Reshaping a nanobody against an ArsR-type protein

The surface this nanobody covers is mostly helix, with a short piece of strand and a little loop. It offers a hydrophobic patch of leucine, alanine and valine, bordered by charged side chains that include exposed aspartates. It belongs to a bacterial HTH arsR-type domain-containing protein. Every structure and binding outcome here is computed, and none has been measured.

The target sequence: MRAFDVLGDPVRRRILELLAEGERTSGAVTEVITAEFGISQPAVSQHLRVLRDTGFATVRAEGTRRLYAVDAAPLREVDAWLDRFRTR

The starting nanobody: QVQLQESGGGLVQAGGSLRLSCAASGRTFGRYAFGWFRQAPGKEREFVATIEWDGGTTYYTDSVKGRFTISRDNAKNTVYLQMNSLKPDDTAVYYCAAKLAFLTSISNERLYIYWGQGTQVTVSS

A model of the two together, with the target as the first chain:
Amino acid sequence: MRAFDVLGDPVRRRILELLAEGERTSGAVTEVITAEFGISQPAVSQHLRVLRDTGFATVRAEGTRRLYAVDAAPLREVDAWLDRFRTR
Amino acid sequence: QVQLQESGGGLVQAGGSLRLSCAASGRTFGRYAFGWFRQAPGKEREFVATIEWDGGTTYYTDSVKGRFTISRDNAKNTVYLQMNSLKPDDTAVYYCAAKLAFLTSISNERLYIYWGQGTQVTVSS
């Protein structure tokens, strides 16, 4: 999935902002996103899957917890695209 | 996109000074904030300093405040780290890194998407 398609969704943008503040469990992300957007827990889980599959988020195990963290690597695609619009 | 190349590392006695340079190629400076990170042997890489896209706002980790100064020269597309009053604990490989300026977190290395190869700084006692 292209980075622009991922970032076009306001829920996914908000999840990335939360993860940029620090690592969070899926439950912590879900609590905020369901309260702010009124979407279901499975819908939040699907957004997290998209972010993981596209490289925008990574997951690590810490004991029994799974911690999501933001990864900015896919933004290289956006940055490369912006190069086309720069002035000399 | 930008490529980063550090220089200026070396061996220096405690109390001495060293200036690191980071040459950025292929980009307008205004799209990036730049940072320095360092990694001592056997330790995780840590944030040292960041300079925002406009050159007016800088941030430092506590252990280097007052001793290190980050700056940028837009005409030369170069970022500097002036390191004074060096201590043996400053021994590390120093990395220059760039992130897109609109990303607000300054110390989260996962937000820096371009990295140099690193330059070794060794401070002898």

Residues are numbered sequentially along each chain, without an antibody numbering scheme. In the starting model, the binder's CDR3 loop lies across the target's Val70, Ala72, Leu75 and Arg76 and reaches Asp79, while CDR1 meets the target's Asp79 and Asp83. Each variant makes one or more swaps in the incumbent, the best design so far.

The binder with E109P is predicted to roughly match the incumbent. Neither glutamate nor proline at this CDR3 position keeps a steady hold on the target, which may be why such different chemistry matters so little. The starting design stays.

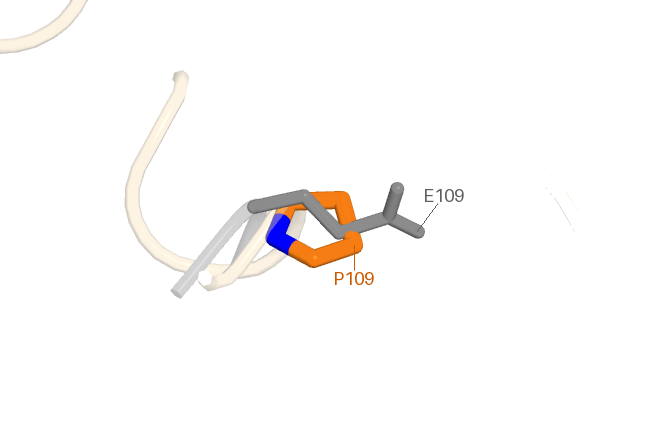
E109P, with no target residue near enough to draw; close-ups show the old side chain in gray, the new one in orange and any target residues in blue. Throughout, dashed lines are the polar contacts of just the one model drawn; the description keeps to bonds found in a majority of the models.

For the variant with R27Y, L100I and R110K, predicted affinity falls sharply, and the model cannot place the binder reliably. In the incumbent, CDR1's Arg27 sits near a like charge, the target's Arg86, and CDR3's Leu100 rests against the target's Leu75 and Asp79. Arg110, also in CDR3, hydrogen-bonds to the target's Thr58, leans on Val70, forms a salt bridge with Asp71 and pairs backbones with Ala72. Lysine keeps the charge but lacks arginine's broad hydrogen-bonding tip. That could matter, though any of the three swaps might be responsible.

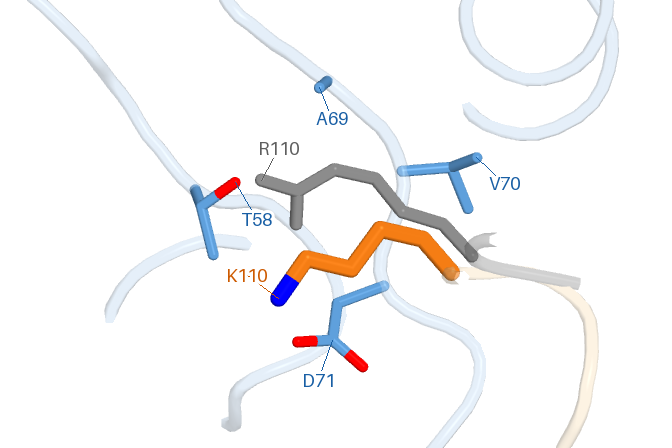
R110K with the target's Thr58, Ala69, Val70 and Asp71.

With I113Q, the binder is expected to rank below the incumbent. CDR3's Ile113 nestles against the target's Ala72, Leu75 and Arg76, and its backbone hydrogen-bonds to Arg76. The variant has no dependable structure, but polar glutamine is plausibly a poor partner for this largely greasy spot.

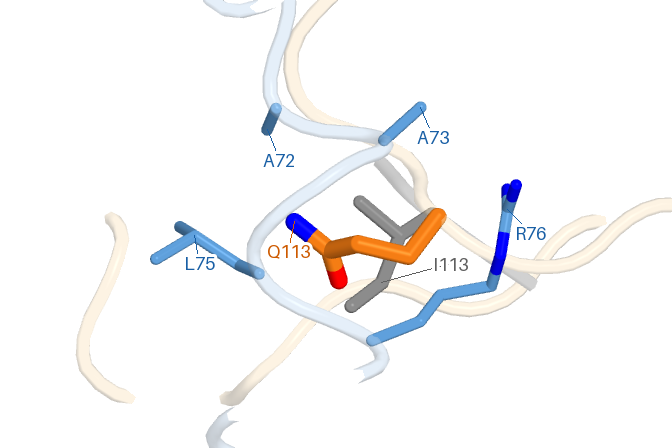
I113Q with the target's Ala72, Ala73, Leu75 and Arg76.

The F29L variant, built from the incumbent, is the stronger binder in the prediction. This CDR1 position makes no lasting target contact as phenylalanine or leucine, so the contacts do not explain the gain. F29L is carried forward.

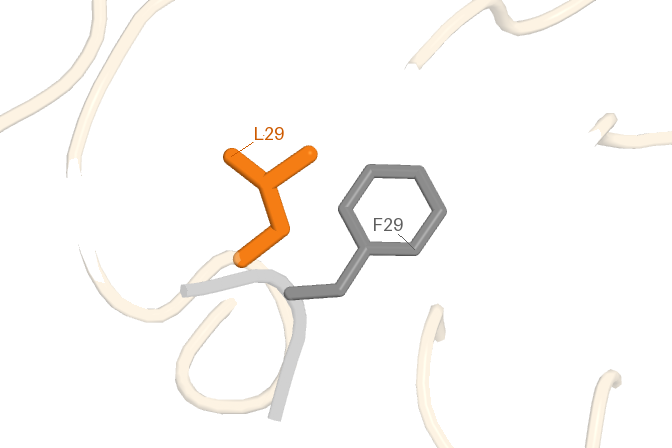
F29L, with no target residue close enough to draw.

The variant with E52Y, L103F and S105V is a keeper, predicted to bind better. In CDR3, Leu103 only grazes the target's Leu75 and Ser105 only grazes its Ala20, whereas phenylalanine and valine settle against those same partners. Added nonpolar surface seems to suit this patch. Position 52, in CDR2, has no steady contact before or after, but the credit cannot be divided, and all three swaps join the incumbent.

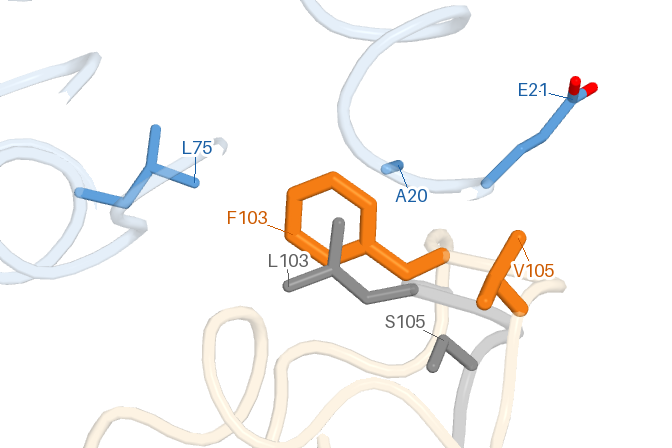
S105V and L103F with the target's Ala20, Glu21 and Leu75.

Given S107N, the model expects essentially unaltered binding. One small polar side chain replaces another in CDR3, and neither engages the target consistently. The incumbent keeps its serine.

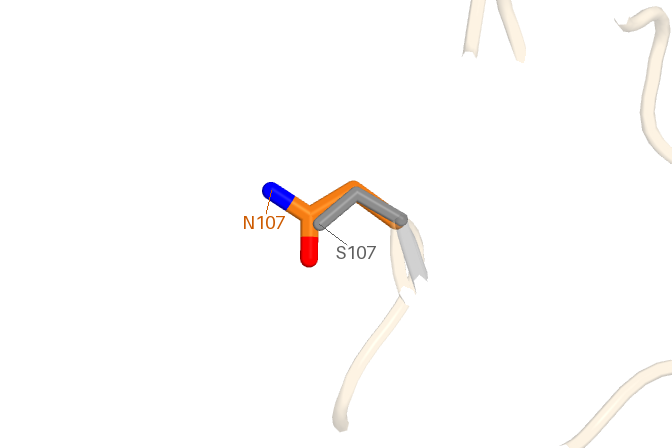
S107N, with no target residue close enough to draw.

The binder with Y32G, L100F and N108G is predicted to underperform the incumbent by a wide margin. In the incumbent, CDR1's Tyr32 lies against the target's Asp79 and hydrogen-bonds to it, Leu100 touches the target's Leu75 and Asp79, and CDR3's Asn108 hydrogen-bonds to the target's backbone at Ala20. The glycines remove both hydrogen-bonding side chains and may loosen the loops, while phenylalanine may crowd its site. With no trustworthy placement for the variant, these remain guesses.

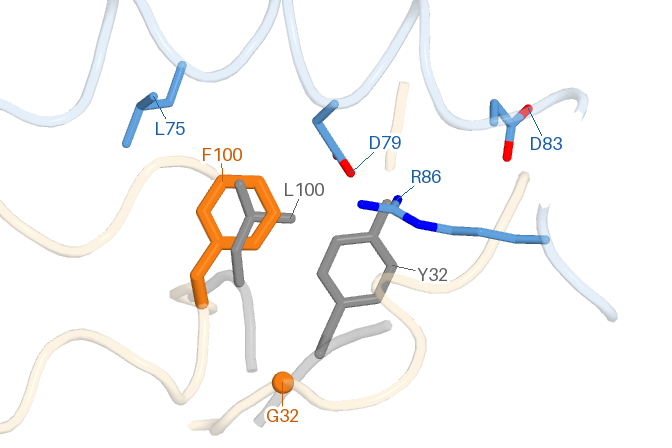
L100F and Y32G with the target's Leu75, Asp79, Asp83 and Arg86.

For the variant with N108D, L111F and Y114D, computed affinity drops steeply, and no convincing complex emerges. Besides changing Asn108, these CDR3 swaps enlarge Leu111, which sits on the target's Ala20 and Val70, and remove Tyr114, which lies along the target's Arg76 and Asp79 and hydrogen-bonds to the latter. An aspartate at 114 could repel Asp79, but this variant does not isolate that effect.

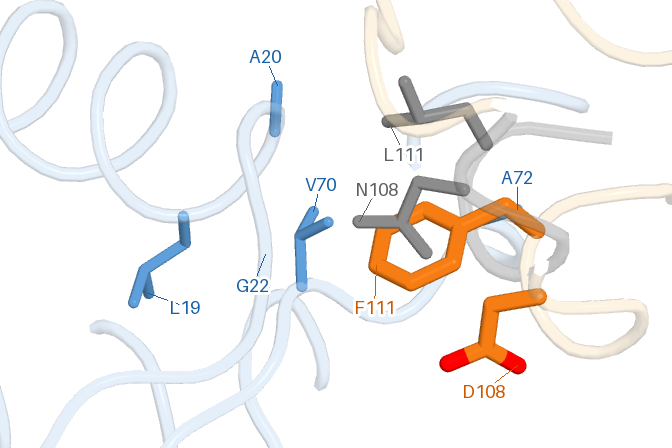
L111F and N108D with the target's Leu19, Ala20, Gly22, Val70 and Ala72.

With D54S, the binder is expected to rank alongside the incumbent. The swap removes a negative charge from CDR2, at a position with no regular target partner in either form. It is not kept.

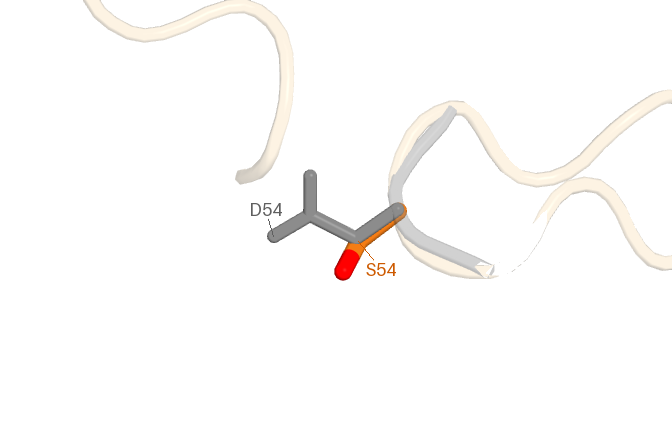
D54S, with no target residue close enough to draw.

Built from the incumbent, the N108W variant is modelled as the weaker binder. Tryptophan gives up the hydrogen bond to the target's Ala20 backbone and lies against Gly22 and Glu23 instead. Contacts shift elsewhere too: the binder's Thr28 reaches the target's Arg88, while its Arg110 loses the target's Thr58 and Ala69. The new contacts apparently do not repay the losses.

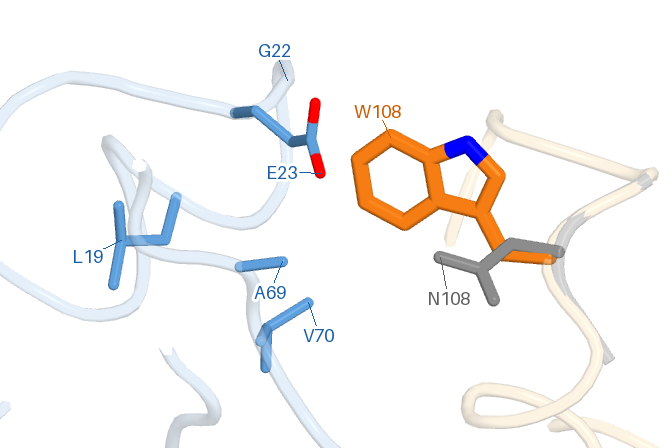
N108W, with the old binder laid onto the new pose, beside the target's Leu19, Gly22, Glu23, Ala69 and Val70.

The variant with N108D alone is one to drop, with weaker predicted binding. Aspartate is nearly the same shape as asparagine, yet it holds no steady contact here. Its side chain cannot donate a hydrogen bond to a backbone carbonyl. Since tryptophan also loses the link to the target's Ala20, that bond looks worth preserving.

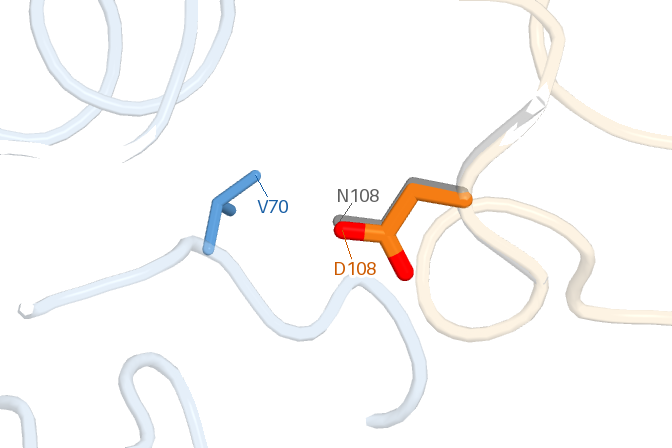
N108D, with the old binder laid onto the new pose, beside the target's Val70.

Given I113Q again, now on the updated incumbent, the model expects greatly diminished binding. Glutamine still touches the target's Ala72 and Leu75 and retains the backbone hydrogen bond to Arg76, but no longer nestles against that arginine. The contact change is small for so large a loss, which suggests a cost to burying a polar amide where isoleucine fits.

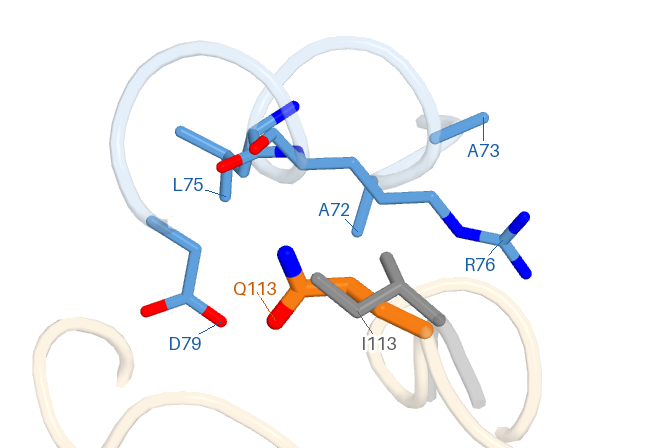
I113Q with the target's Ala72, Ala73, Leu75, Arg76 and Asp79.

The binder with Y32I falls far short of the incumbent in the prediction. Isoleucine has no hydroxyl to offer the target's Asp79 and hardly reaches it. The binder's framework residue Gln1 also loses its backbone hydrogen bonds to the target's Asp79 and Asp83 and its contact with Ala80. New salt bridges from the binder's Arg27 to those aspartates do not make up the difference.

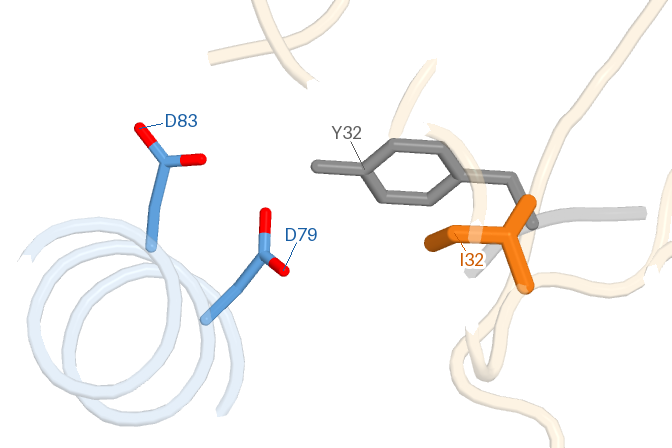
Y32I with the target's Asp79 and Asp83.

The Y32N variant's predicted affinity decreases just as clearly, by a large margin. Asparagine can donate hydrogen bonds, but it only brushes the target's Asp79, and the binder's Gln1 again loses contacts with Asp79 and Ala80. Polarity alone seems insufficient: the site probably needs tyrosine's ring and reach as well.

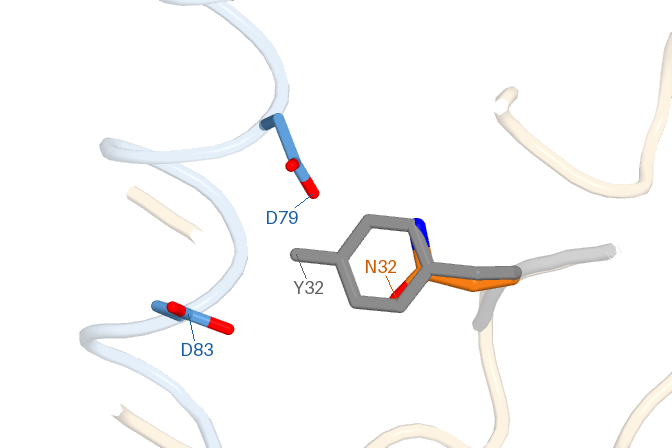
Y32N with the target's Asp79 and Asp83.

With A101L, the binder is expected to rank above the incumbent. Neither side chain at this CDR3 position has a steady target contact, but nearby Phe103 gains contacts with the target's Leu16 and Ala20, while the binder's Arg110 loses its hydrogen bond to Thr58. Leucine may help shape the loop. That is uncertain, because Phe103 gains the same contacts in the second I113Q variant. A101L is carried forward.

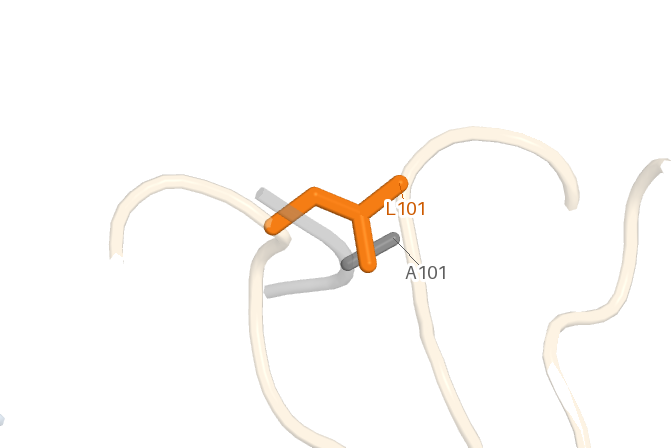
A101L, with no target residue close enough to draw.

The L111R variant, built from this new incumbent, is computed to be much the weaker binder. Leu111 covers the target's Ala20 and Val70, and with arginine there the model finds no reliable binding arrangement. A long, charged side chain probably suits that small nonpolar surface poorly.

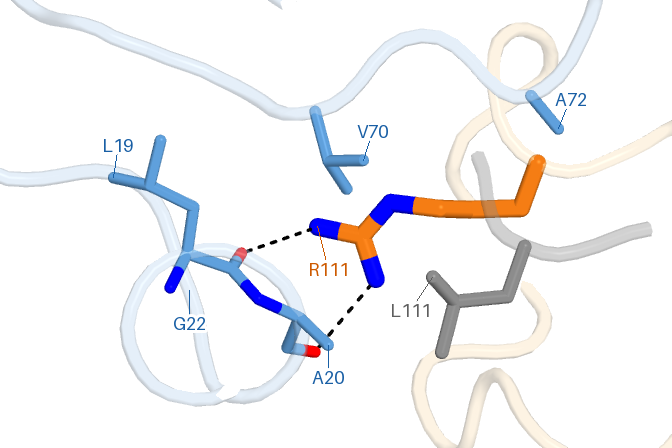
L111R with the target's Leu19, Ala20, Gly22, Val70 and Ala72.

The variant with R31F, F102L and V105M is one to drop, predicted to bind worse. CDR1's Arg31 forms salt bridges with the target's Asp79 and Asp83, hydrogen-bonds to the Asp79 backbone and touches Leu82. Phenylalanine trades all that for contact with the target's Arg86. In CDR3, position 102 moves from the target's Arg13 to Leu75, and Met105 rests on the target's Glu21, which valine only skims. Lost charge pairing is a plausible cause, though three things change at once.

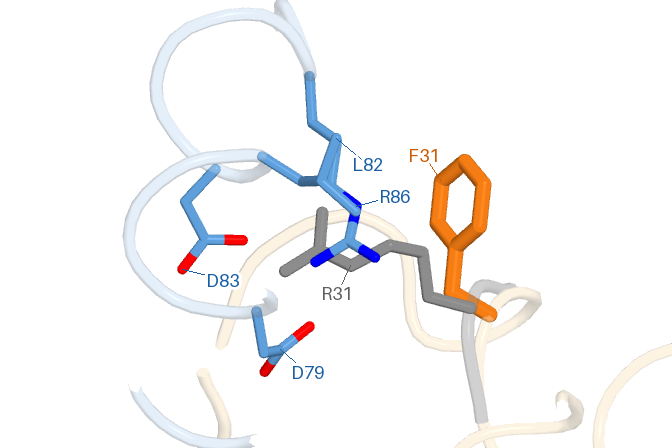
R31F with the target's Asp79, Leu82, Asp83 and Arg86.

Given F102L alone, the model expects about the same binding. The binder exchanges phenylalanine's contact with the target's Arg13 for leucine's with Leu75, apparently an even trade, and the incumbent stays. This points to R31F, V105M or the combination as the source of the previous loss.

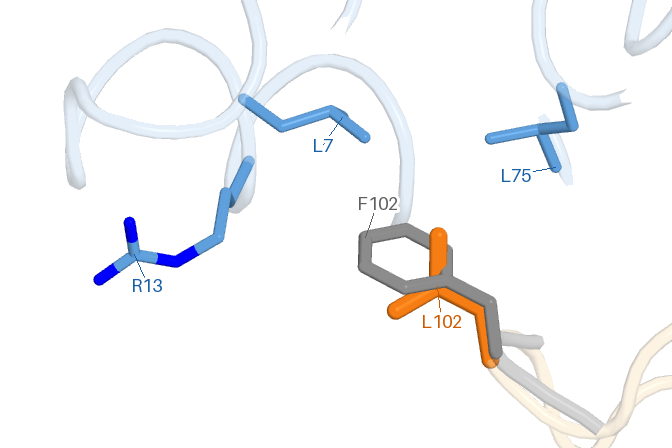
F102L with the target's Leu7, Arg13 and Leu75.

The best design overall carries F29L, E52Y, A101L, L103F and S105V. It is predicted to bind far better than the start, and its interface is modelled with confidence.

The final sequence: QVQLQESGGGLVQAGGSLRLSCAASGRTLGRYAFGWFRQAPGKEREFVATIYWDGGTTYYTDSVKGRFTISRDNAKNTVYLQMNSLKPDDTAVYYCAAKLLFFTVISNERLYIYWGQGTQVTVSS

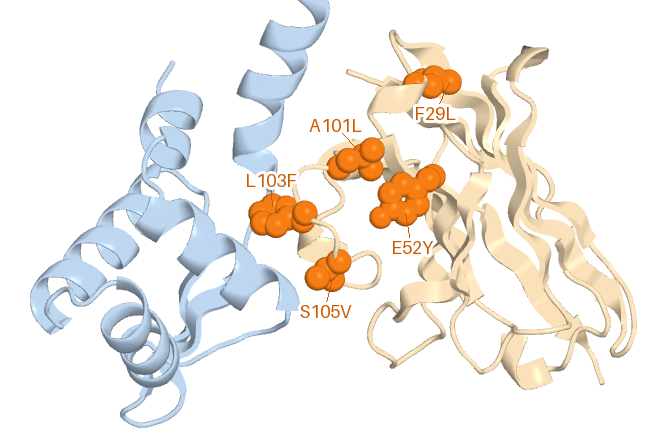
The whole final complex, with the target in pale blue, the binder in pale orange and the side chains that differ from the start as orange spheres.

The predictions favor a binder that meets the target's Asp79 and Asp83 with hydrogen-bond donors and positive charge. Tyrosine at binder position 32 has the clearest support, since both isoleucine and asparagine cost a great deal. The binder's Arg31 and Tyr114 serve the same acidic site, although they are only ever swapped alongside other residues. Elsewhere, the binder's Asn108 supplies a compact amide for the target's Ala20 backbone, and its Arg110 ends up lying along the target's Ala69 and Val70 with a salt bridge to Glu23.

Over the target's Leu16, Ala20, Val70, Ala72 and Leu75, the predictions favor hydrophobic CDR3 side chains: Leu100, Phe103, Leu111 and Ile113. Binder position 102 accepts phenylalanine or leucine, and leucines at 29 and 101 help without steady contacts of their own. The swaps to avoid are those that put charge or polarity on that patch, as arginine at 111 and glutamine at 113 do, and those that give up the hydrogen bonds made by Tyr32 and Asn108.